# Designing a helical minibinder against a DUF4376 protein

How can a small helical protein cover exposed hydrophobic side chains while also accommodating the charges and backbone groups between them? That is the problem posed by this site on a DUF4376 domain-containing protein from Arcobacteraceae, where strands and loops form a chemically mixed surface. All structures and binding outcomes here come from computational prediction, not from measurement.

Target sequence, possibly one domain of the protein: MNKVYKYSINTKELREELEINRNYGTNLPFTTSIKPLENKNGFTQCFNETSQKWEYVEDNRDKTVYSKTTKGSLEVDYLGTLKAEHTLLVPKQFDKWSEDTQSWIEDEILKNEYLTIQKKAEKVEQLSTLVVITSQGNTFDGNETARLNMVSAIQSAELLGQISSNWKLADNTVKEISLNELKEALALSIQKVGEIVTNE

Starting minibinder, 75 residues: SMSPEQARAAAIKALRDYYPRIESMSNDELRAAIREGRAIVKAIENYPGDIILRALGETILEMIDILKEQLRRNQ

A model of the two together, with the target as the first chain:
């Protein structure tokens, strides 16, 4: 019985040891009788058919790497040295790759643009959902449309000599609301807009 | 049905005939080689205790993957 070592047709990587009977012949494809090297951490071995020798090959398979351009992660599925476009270094949210330092550095422009957009979106949301609670305990919508409607209703009531109006509150219930309470709701809404706009 | 010796010979012949030519084969030749490789693997499955046929079958499956990749590149 003779020992032969089978290797991959594609990568030439050592796959297995086979014991064969001499009666099966000596020219089994993609095998060698040359003994493999000892195991070496971080490496596999591949058969060089030209030199007829086993060679250590770097084995980074199953390691997570990151694209230097997109920051996308992937697991290495190939043998040998890592591709030049990849790094083991983990990027943070606002990082960009620096060829000068061979590391991730913070992209100040990207970060500032992101924070500006988020701050504007937060203010828009706060203004659109604005509510106020009057001294009478009623909760009024205080967004821009609601404030315009309050101004119009107050003006109409004063012109017509009315002292109250039916008003749809924030919970969609309708109540008879005094002119004075509508004025209070408007004033509180304007004050809260000022606080939101100035980050108070 | 193929004997173990016939399956071994067919596998070795297919590897010898197709592997060196993969990059120059037409799409019709690639499809035919894939079909032949699959038939050889199926014949090998009749002999699950034969370690030499199992090793050859694994090599044929690798060649089929290479043939499929060449077919995708050509399209």
């Amino acid at each position: 019985m003779n020992k032969v070592y089978k290797y991959s047709i594609n990568t030439k990587e050592l796959r297995e040891e086979l014991e064969i009977n001499r009666n099966y012949g000596t020219n089994l494809p993609f095998t060698t009788s040359i003994k493999p090297l000892e195991n070496k951490n971080g490496f596999t071995q591949c058969f060089n058919e030209t030199s007829q020798k086993w060679e250590y090959v770097e084995d980074n398979r199953d390691k997570t790497v990151y694209s230097k351009t997109t920051k996308g992660s992937l697991e290495v599925d190939y043998l040998g040295t890592l591709k030049a476009e990849h790094t083991l270094l983990v990027p943070k949210q606002f990082d960009k790759w620096s060829e000068d330092t061979q590391s991730w550095i913070e992209d100040e422009i990207l970060k500032n643009e992101y924070l500006t957009i988020q701050k504007k979106a937060e203010k828009v949301e706060q203004l659109s959902t604005l509510v106020v609670i009057t001294s009478q305990g009623n909760t009024f919508d205080g967004n821009e449309t609601a404030r315009l409607n309050m101004v119009s209703a107050i003006q109409s009531a004063e012109l017509l000599g009315q002292i109250s109006s039916n008003w749809k509150l924030a919970d969609n219930t309708v109540k008879e609301i005094s002119l004075n309470e509508l004025k209070e709701a408007l004033a509180l809404s304007i004050q809260k807009v000022g606080e939101i706009v100035t980050n108070e | 049905s193929m004997s173990p010796e016939q399956a071994r010979a067919a596998a070795i012949k297919a590897l010898r005939d197709y592997y060196p030519r993969i990059e120059s084969m037409s799409n019709d030749e690639l499809r035919a080689a894939i079909r032949e490789g699959r038939a050889i693997v199926k014949a090998i499955e009749n002999y699950p205790g034969d370690i030499i046929l199992r090793a050859l079958g694994e090599t044929i499956l690798e060649m089929i993957d290479i043939l499929k990749e060449q077919l995708r590149r050509n399209q």

Each round mutates the parent sequence, meaning the best design so far, and is judged against it. Mutations always refer to the binder.

## Round 1: I52S+I66A

I52S+I66A gives a large predicted loss. On binder helix 3, Ile52 rests against target Ile20 and Leu28, and Ile66 against target Asn10. Both replacements remove nonpolar bulk, which probably weakens the packing, but the variant has no reliable bound structure to confirm this. Neither is kept.

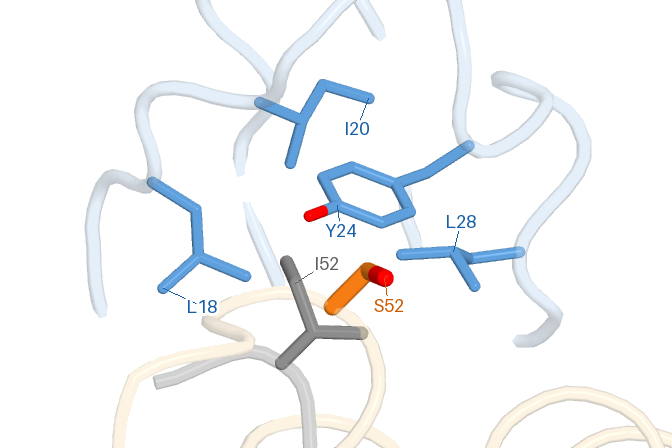
I52S near target Leu18, Ile20, Tyr24 and Leu28, with the old side chain gray, the new one orange and target residues blue. Throughout, dashed lines are the polar contacts of just the one model drawn; the text counts only contacts that most of the models share.

## Round 2: I12L+L15F+R54M+I66V

With I12L+L15F+R54M+I66V, predicted affinity is much lower, and the parent sequence stands. Binder Ile12 and Leu15, on helix 1, both meet target Pro29, while binder Arg54 forms a salt bridge with target Glu16. Methionine cannot make that bridge, and the other mutations reshape side chains touching target Pro29 and Asn10. Any of them could contribute.

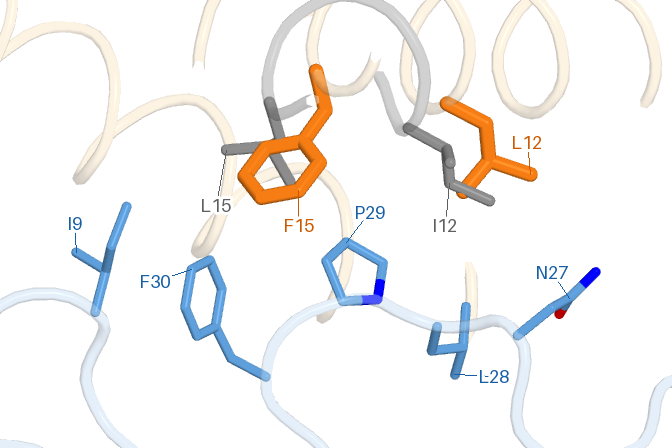
L15F and I12L beside target Ile9, Asn27, Leu28, Pro29 and Phe30.

## Round 3: I66L

I66L is predicted to be helpful and enters the parent sequence. Binder residue 66 lies against target Asn10 both before and after, so the contacts do not explain the gain. Leucine branches farther from the backbone than isoleucine and generally favors helices, which may improve the local fit.

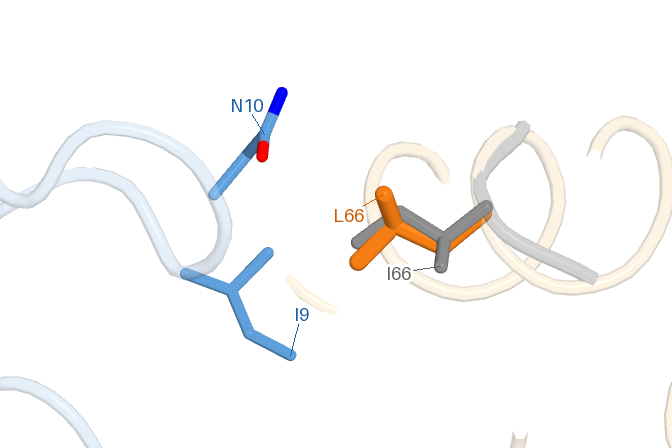
I66L next to target Ile9 and Asn10.

## Round 4: I52M+L66F

I52M+L66F ranks far worse and is dropped. A longer, flexible chain replaces the branched one facing target Ile20 and Leu28, and an aromatic ring replaces the leucine on target Asn10. No dependable complex emerges. Both new residues are hydrophobic, which suggests that shape matters at one or both positions.

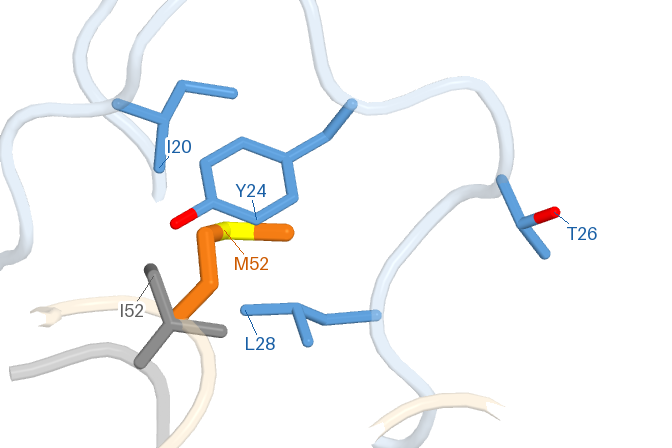
I52M among target Ile20, Tyr24, Thr26 and Leu28.

## Round 5: L15F+I51R+I52L+L66F

L15F+I51R+I52L+L66F is computed to be strongly unfavorable, leaving the parent sequence unchanged. Binder Ile51 only grazes target Leu18 and Glu19, and arginine puts a charge there. The other mutations alter side chains that meet target Pro29, Ile20, Leu28 and Asn10. Binder Phe66 again accompanies a large loss, but again its effect is not isolated.

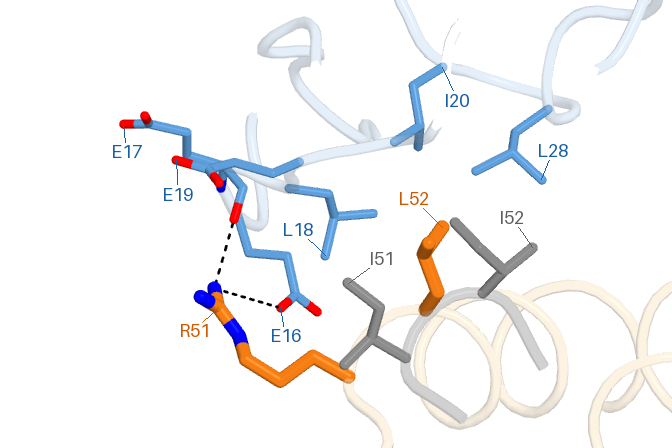
I52L and I51R with target Glu16 through Ile20, and Leu28.

## Round 6: R54E

R54E alone causes a large predicted loss, so arginine stays. The parent's Arg54 pairs with target Glu16, and glutamate would bring two negative groups together. Although the variant cannot be placed with confidence, a switch from attraction to repulsion is the natural inference.

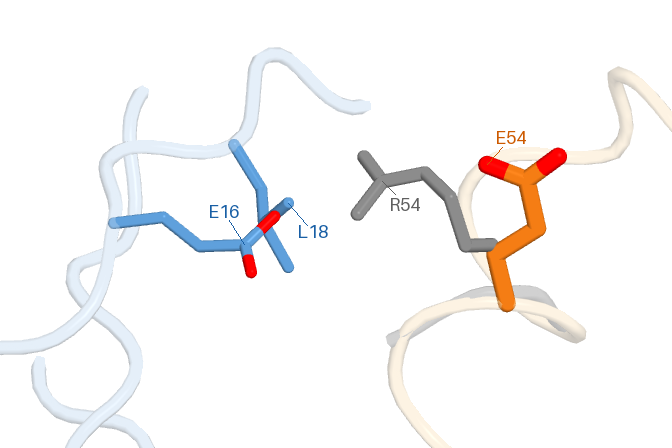
R54E with target Glu16 and Leu18.

## Round 7: E5D+I51N

E5D+I51N ranks better, and both mutations carry forward. Binder Glu5 has no stable partner, whereas Asp5 brushes target Tyr24. Binder Asn51 keeps a faint contact with target Leu18 and loses the one with Glu19. A polar residue may suit this edge of the interface better than isoleucine, but such marginal contacts explain little.

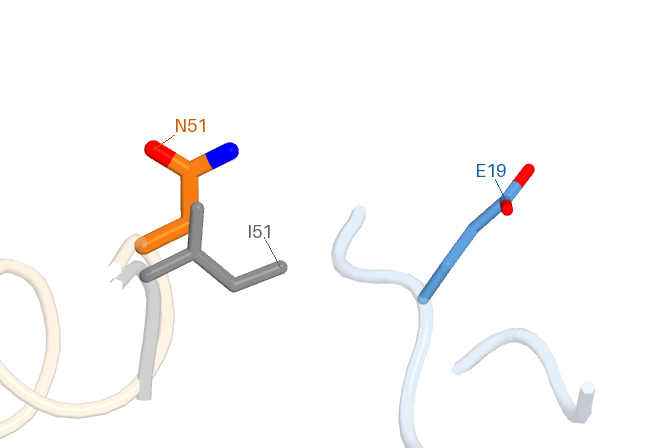
I51N near target Glu19.

## Round 8: L15E+R54F

Predicted affinity is far lower for L15E+R54F, and neither mutation is retained. Binder Leu15 now sits against target Pro29 and Phe30, a nonpolar patch that offers a carboxylate little compensation for shedding water. Phenylalanine at binder position 54 cannot form the salt bridge to target Glu16. Either mismatch could account for the result.

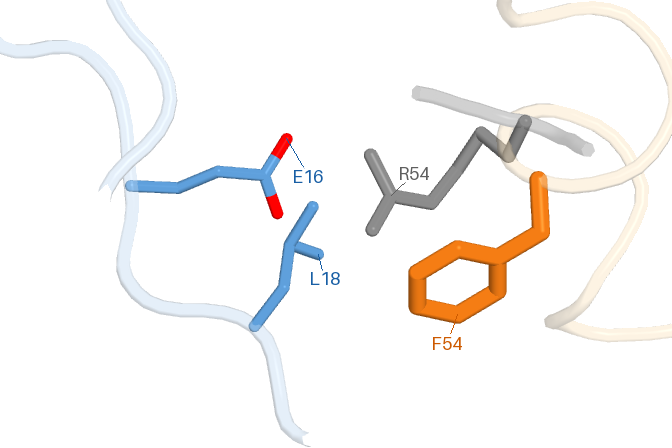
R54F, overlaid on the parent's pose, near target Glu16 and Leu18.

## Round 9: I12N+E62Q

I12N+E62Q is predicted to be harmful and is set aside. Binder Asn12 still touches target Pro29, but presents a polar amide to a nonpolar ring. Binder Glu62 hydrogen-bonds to target Ser8 and pairs with target Arg15. Gln62 loses both interactions, though it stays against target Ile9 and bonds to its backbone. Binder Leu56 also settles onto target Pro29, apparently without making up the difference.

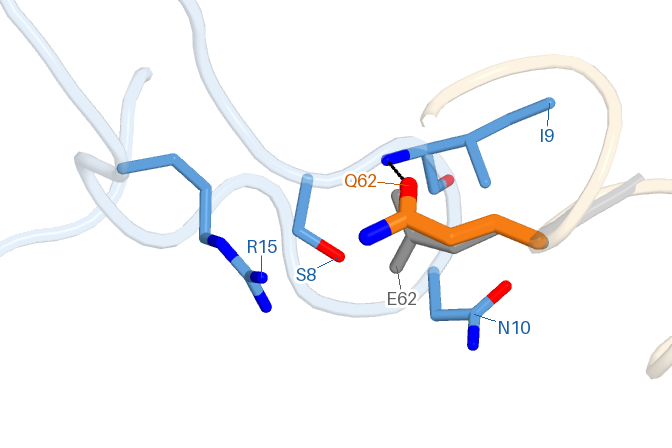
E62Q beside target Ser8, Ile9, Asn10 and Arg15.

## Round 10: D5L+A55V+L56F+E62R

D5L+A55V+L56F+E62R ranks much worse, so the parent sequence holds. Binder Ala55 lies on target Leu18 with its backbone bonded to target Lys6, perhaps leaving little room for valine. E62R reverses the charge facing target Arg15. The other two mutations enlarge residues lightly touching target Tyr24 and Pro29. With no trustworthy complex, the cause remains open.

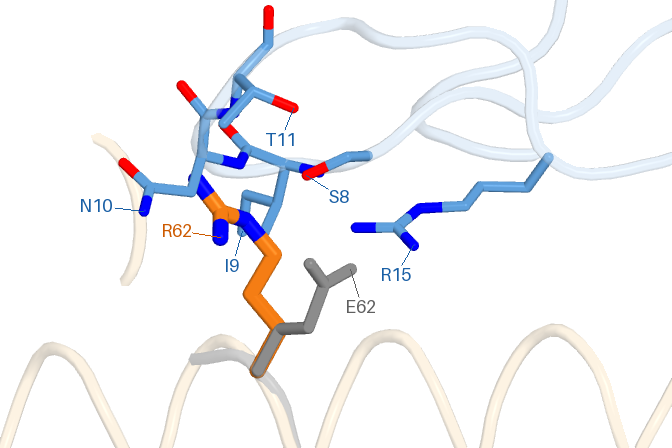
E62R, superimposed on the parent's pose, with target Ser8 through Thr11, and Arg15.

## Round 11: A7V+R16Y+Y19A+E58D

A7V+R16Y+Y19A+E58D yields a predicted gain and becomes the parent sequence. Binder Arg16 has no steady contact, but Tyr16 lies against target Pro29 and hydrogen-bonds to the backbone of target Asn27. Tyrosine suits such a loop because it offers both a flat ring and a hydroxyl.

Other contacts disappear. Binder Ala19 still touches target Phe30, but gives up the old tyrosine's packing on target Ile9 and its hydrogen bonds to target Lys12 and the Ile9 backbone. E58D loses a salt bridge to target Lys6 while remaining near the like charge of target Glu16. Binder position 7 has no stable partner in either form.

Elsewhere, binder Glu62 trades its bridge to target Arg15 for a bond to the backbone of target Asn10, binder Thr59 leaves target Phe30, and binder Arg54 nears the positive target Lys6. The new tyrosine may outweigh the costs, but the credit belongs to the whole set.

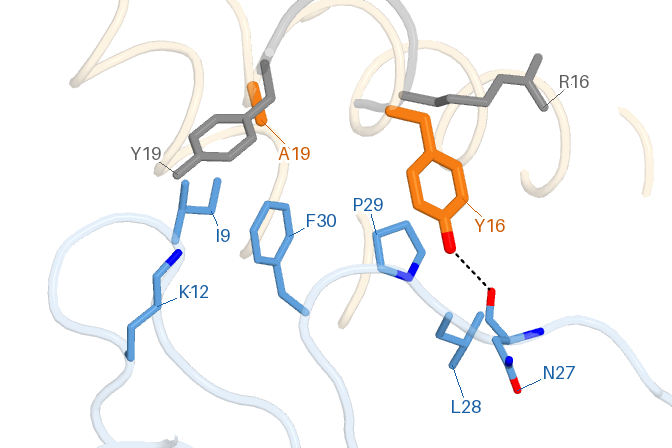
Y19A and R16Y with target Ile9, Lys12 and Asn27 through Phe30.

## Round 12: N51H+E62M

N51H+E62M is computed to be highly unfavorable and is discarded. Binder Asn51 scarcely reaches target Leu18, whereas Glu62 hydrogen-bonds to target Ser8 and the backbone of target Ile9 and Asn10. Methionine cannot reproduce that network, making it the likelier cause, though histidine may contribute.

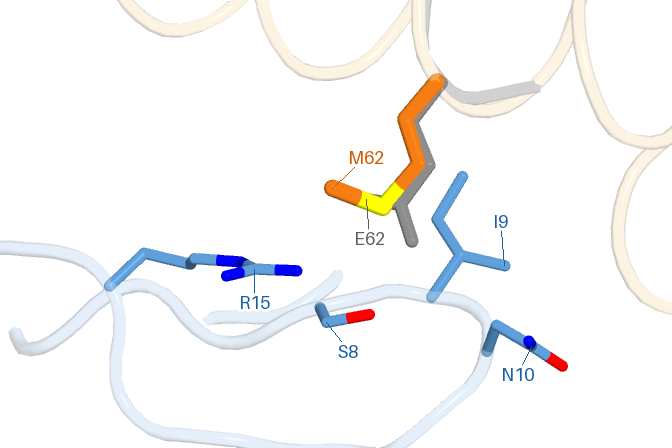
E62M, placed on the parent's pose, with target Ser8, Ile9, Asn10 and Arg15.

## Round 13: Y16L+A55E+T59D+E62F

A large predicted loss follows Y16L+A55E+T59D+E62F, and none is kept. Y16L and E62F remove the groups that hydrogen-bond to two target loops. A55E and T59D introduce charges where the parent meets target Leu18 and Ile9. The variant may therefore mismatch both polar and nonpolar parts of the site.

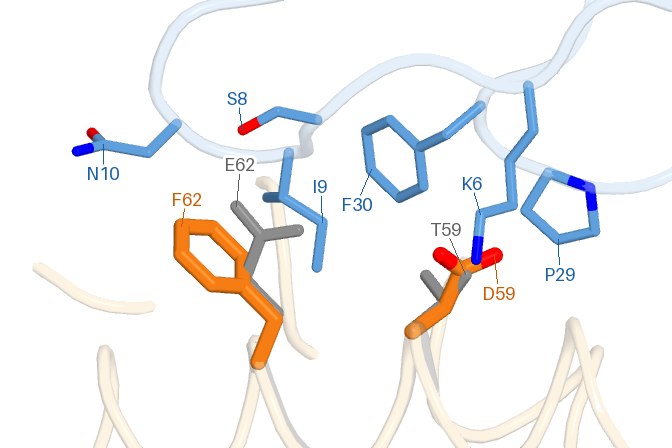
E62F and T59D, laid onto the parent's pose, with target Lys6, Ser8, Ile9, Asn10, Pro29 and Phe30.

## Round 14: A32K+T59S

A32K+T59S is predicted to be harmless, ranking about level with the parent sequence, which stays. Binder position 32, on helix 2, has no lasting target contact either way. Binder Ser59 exchanges threonine's packing on target Ile9 for a hydrogen bond to target Lys6, plausibly an even trade.

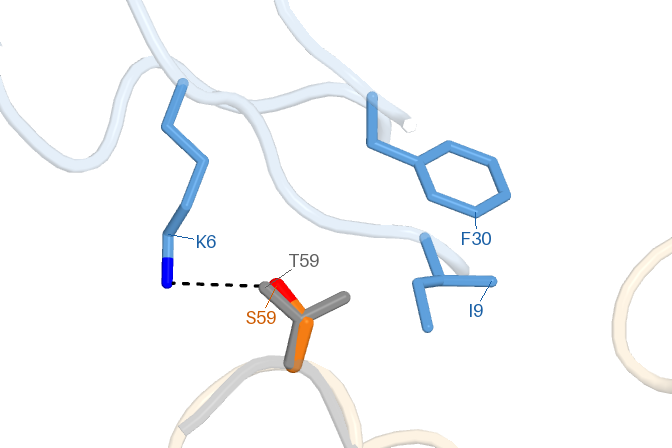
T59S near target Lys6, Ile9 and Phe30.

## Round 15: I12T+I52R

For I12T+I52R, predicted affinity is lower, and the pair is rejected. Binder Ile12 spans target Leu28 and Pro29, while the smaller threonine reaches only the proline. Binder Arg52 still meets target Leu28, but brings a charge toward that nonpolar surface. These costs seem to prevail even though binder Leu56 gains contact with target Pro29 and binder Arg54 is no longer close to target Lys6.

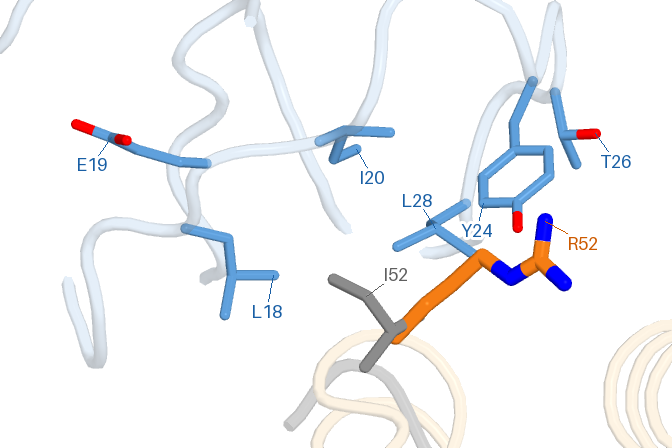
I52R among target Leu18, Glu19, Ile20, Tyr24, Thr26 and Leu28.

## Round 16: L15F+I52V

L15F+I52V ranks worse and is not adopted. Binder Phe15 extends from target Pro29 to Phe30, and binder Val52 touches target Tyr24 as well as Leu28. Binder Glu62 regains target Arg15, and binder Met63 meets target Ile9. However, binder Ala19 and Thr59 lose their packing on target Phe30 and Ile9, respectively. The interface may have shifted into a poorer fit despite its new contacts.

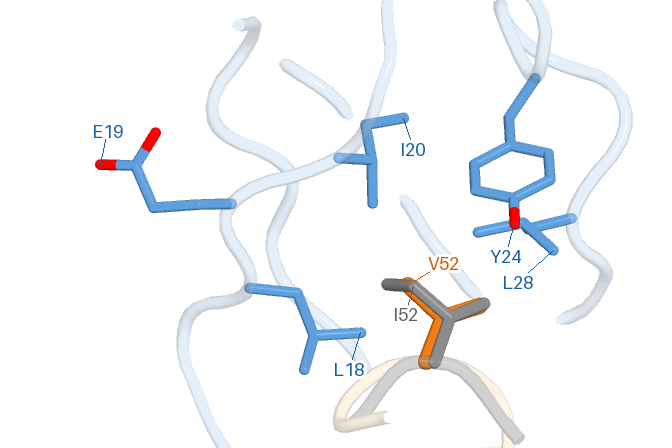
I52V with target Leu18, Glu19, Ile20, Tyr24 and Leu28.

## The best design

The round 11 design ranks best, with predicted affinity far higher than the start. It carries E5D+A7V+R16Y+Y19A+I51N+E58D+I66L.

Final sequence: SMSPDQVRAAAIKALYDYAPRIESMSNDELRAAIREGRAIVKAIENYPGDNILRALGDTILEMIDLLKEQLRRNQ

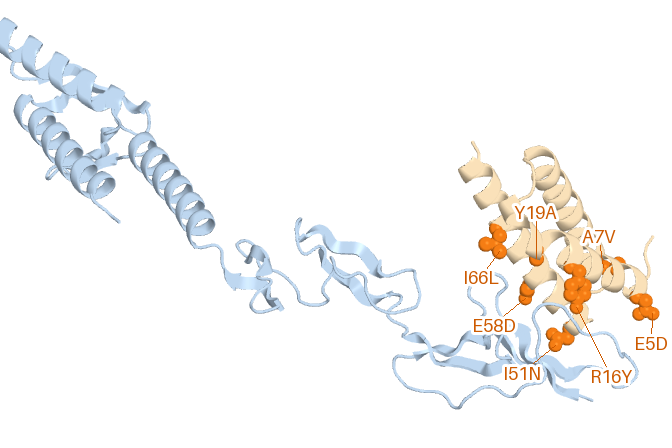
The final complex, with the target pale blue, the binder pale orange and side chains that differ from the start as orange spheres.

## What this target wants

The predictions favor a closely fitted hydrophobic cover for target Leu28, Pro29 and Phe30, supplied by binder Ile12, Leu15, Ala19, Ile52 and Leu56. Binder Tyr16 adds packing and a hydrogen bond to the target backbone.

Along binder helix 3, they favor positive Arg54 opposite target Glu16, small uncharged residues at 55 and 59, Glu62 accepting hydrogen bonds from the target's Ser8 to Asn10 loop, and leucine over isoleucine at 66. Peripheral position 51 accepts a small polar residue.

They disfavor a negative charge at binder position 54, as well as variants that put polar groups on the hydrophobic contacts, reshape Ile52 or Leu15, or replace Glu62. Only I66L and R54E are tested alone, so the other preferences are inferences from combined mutations.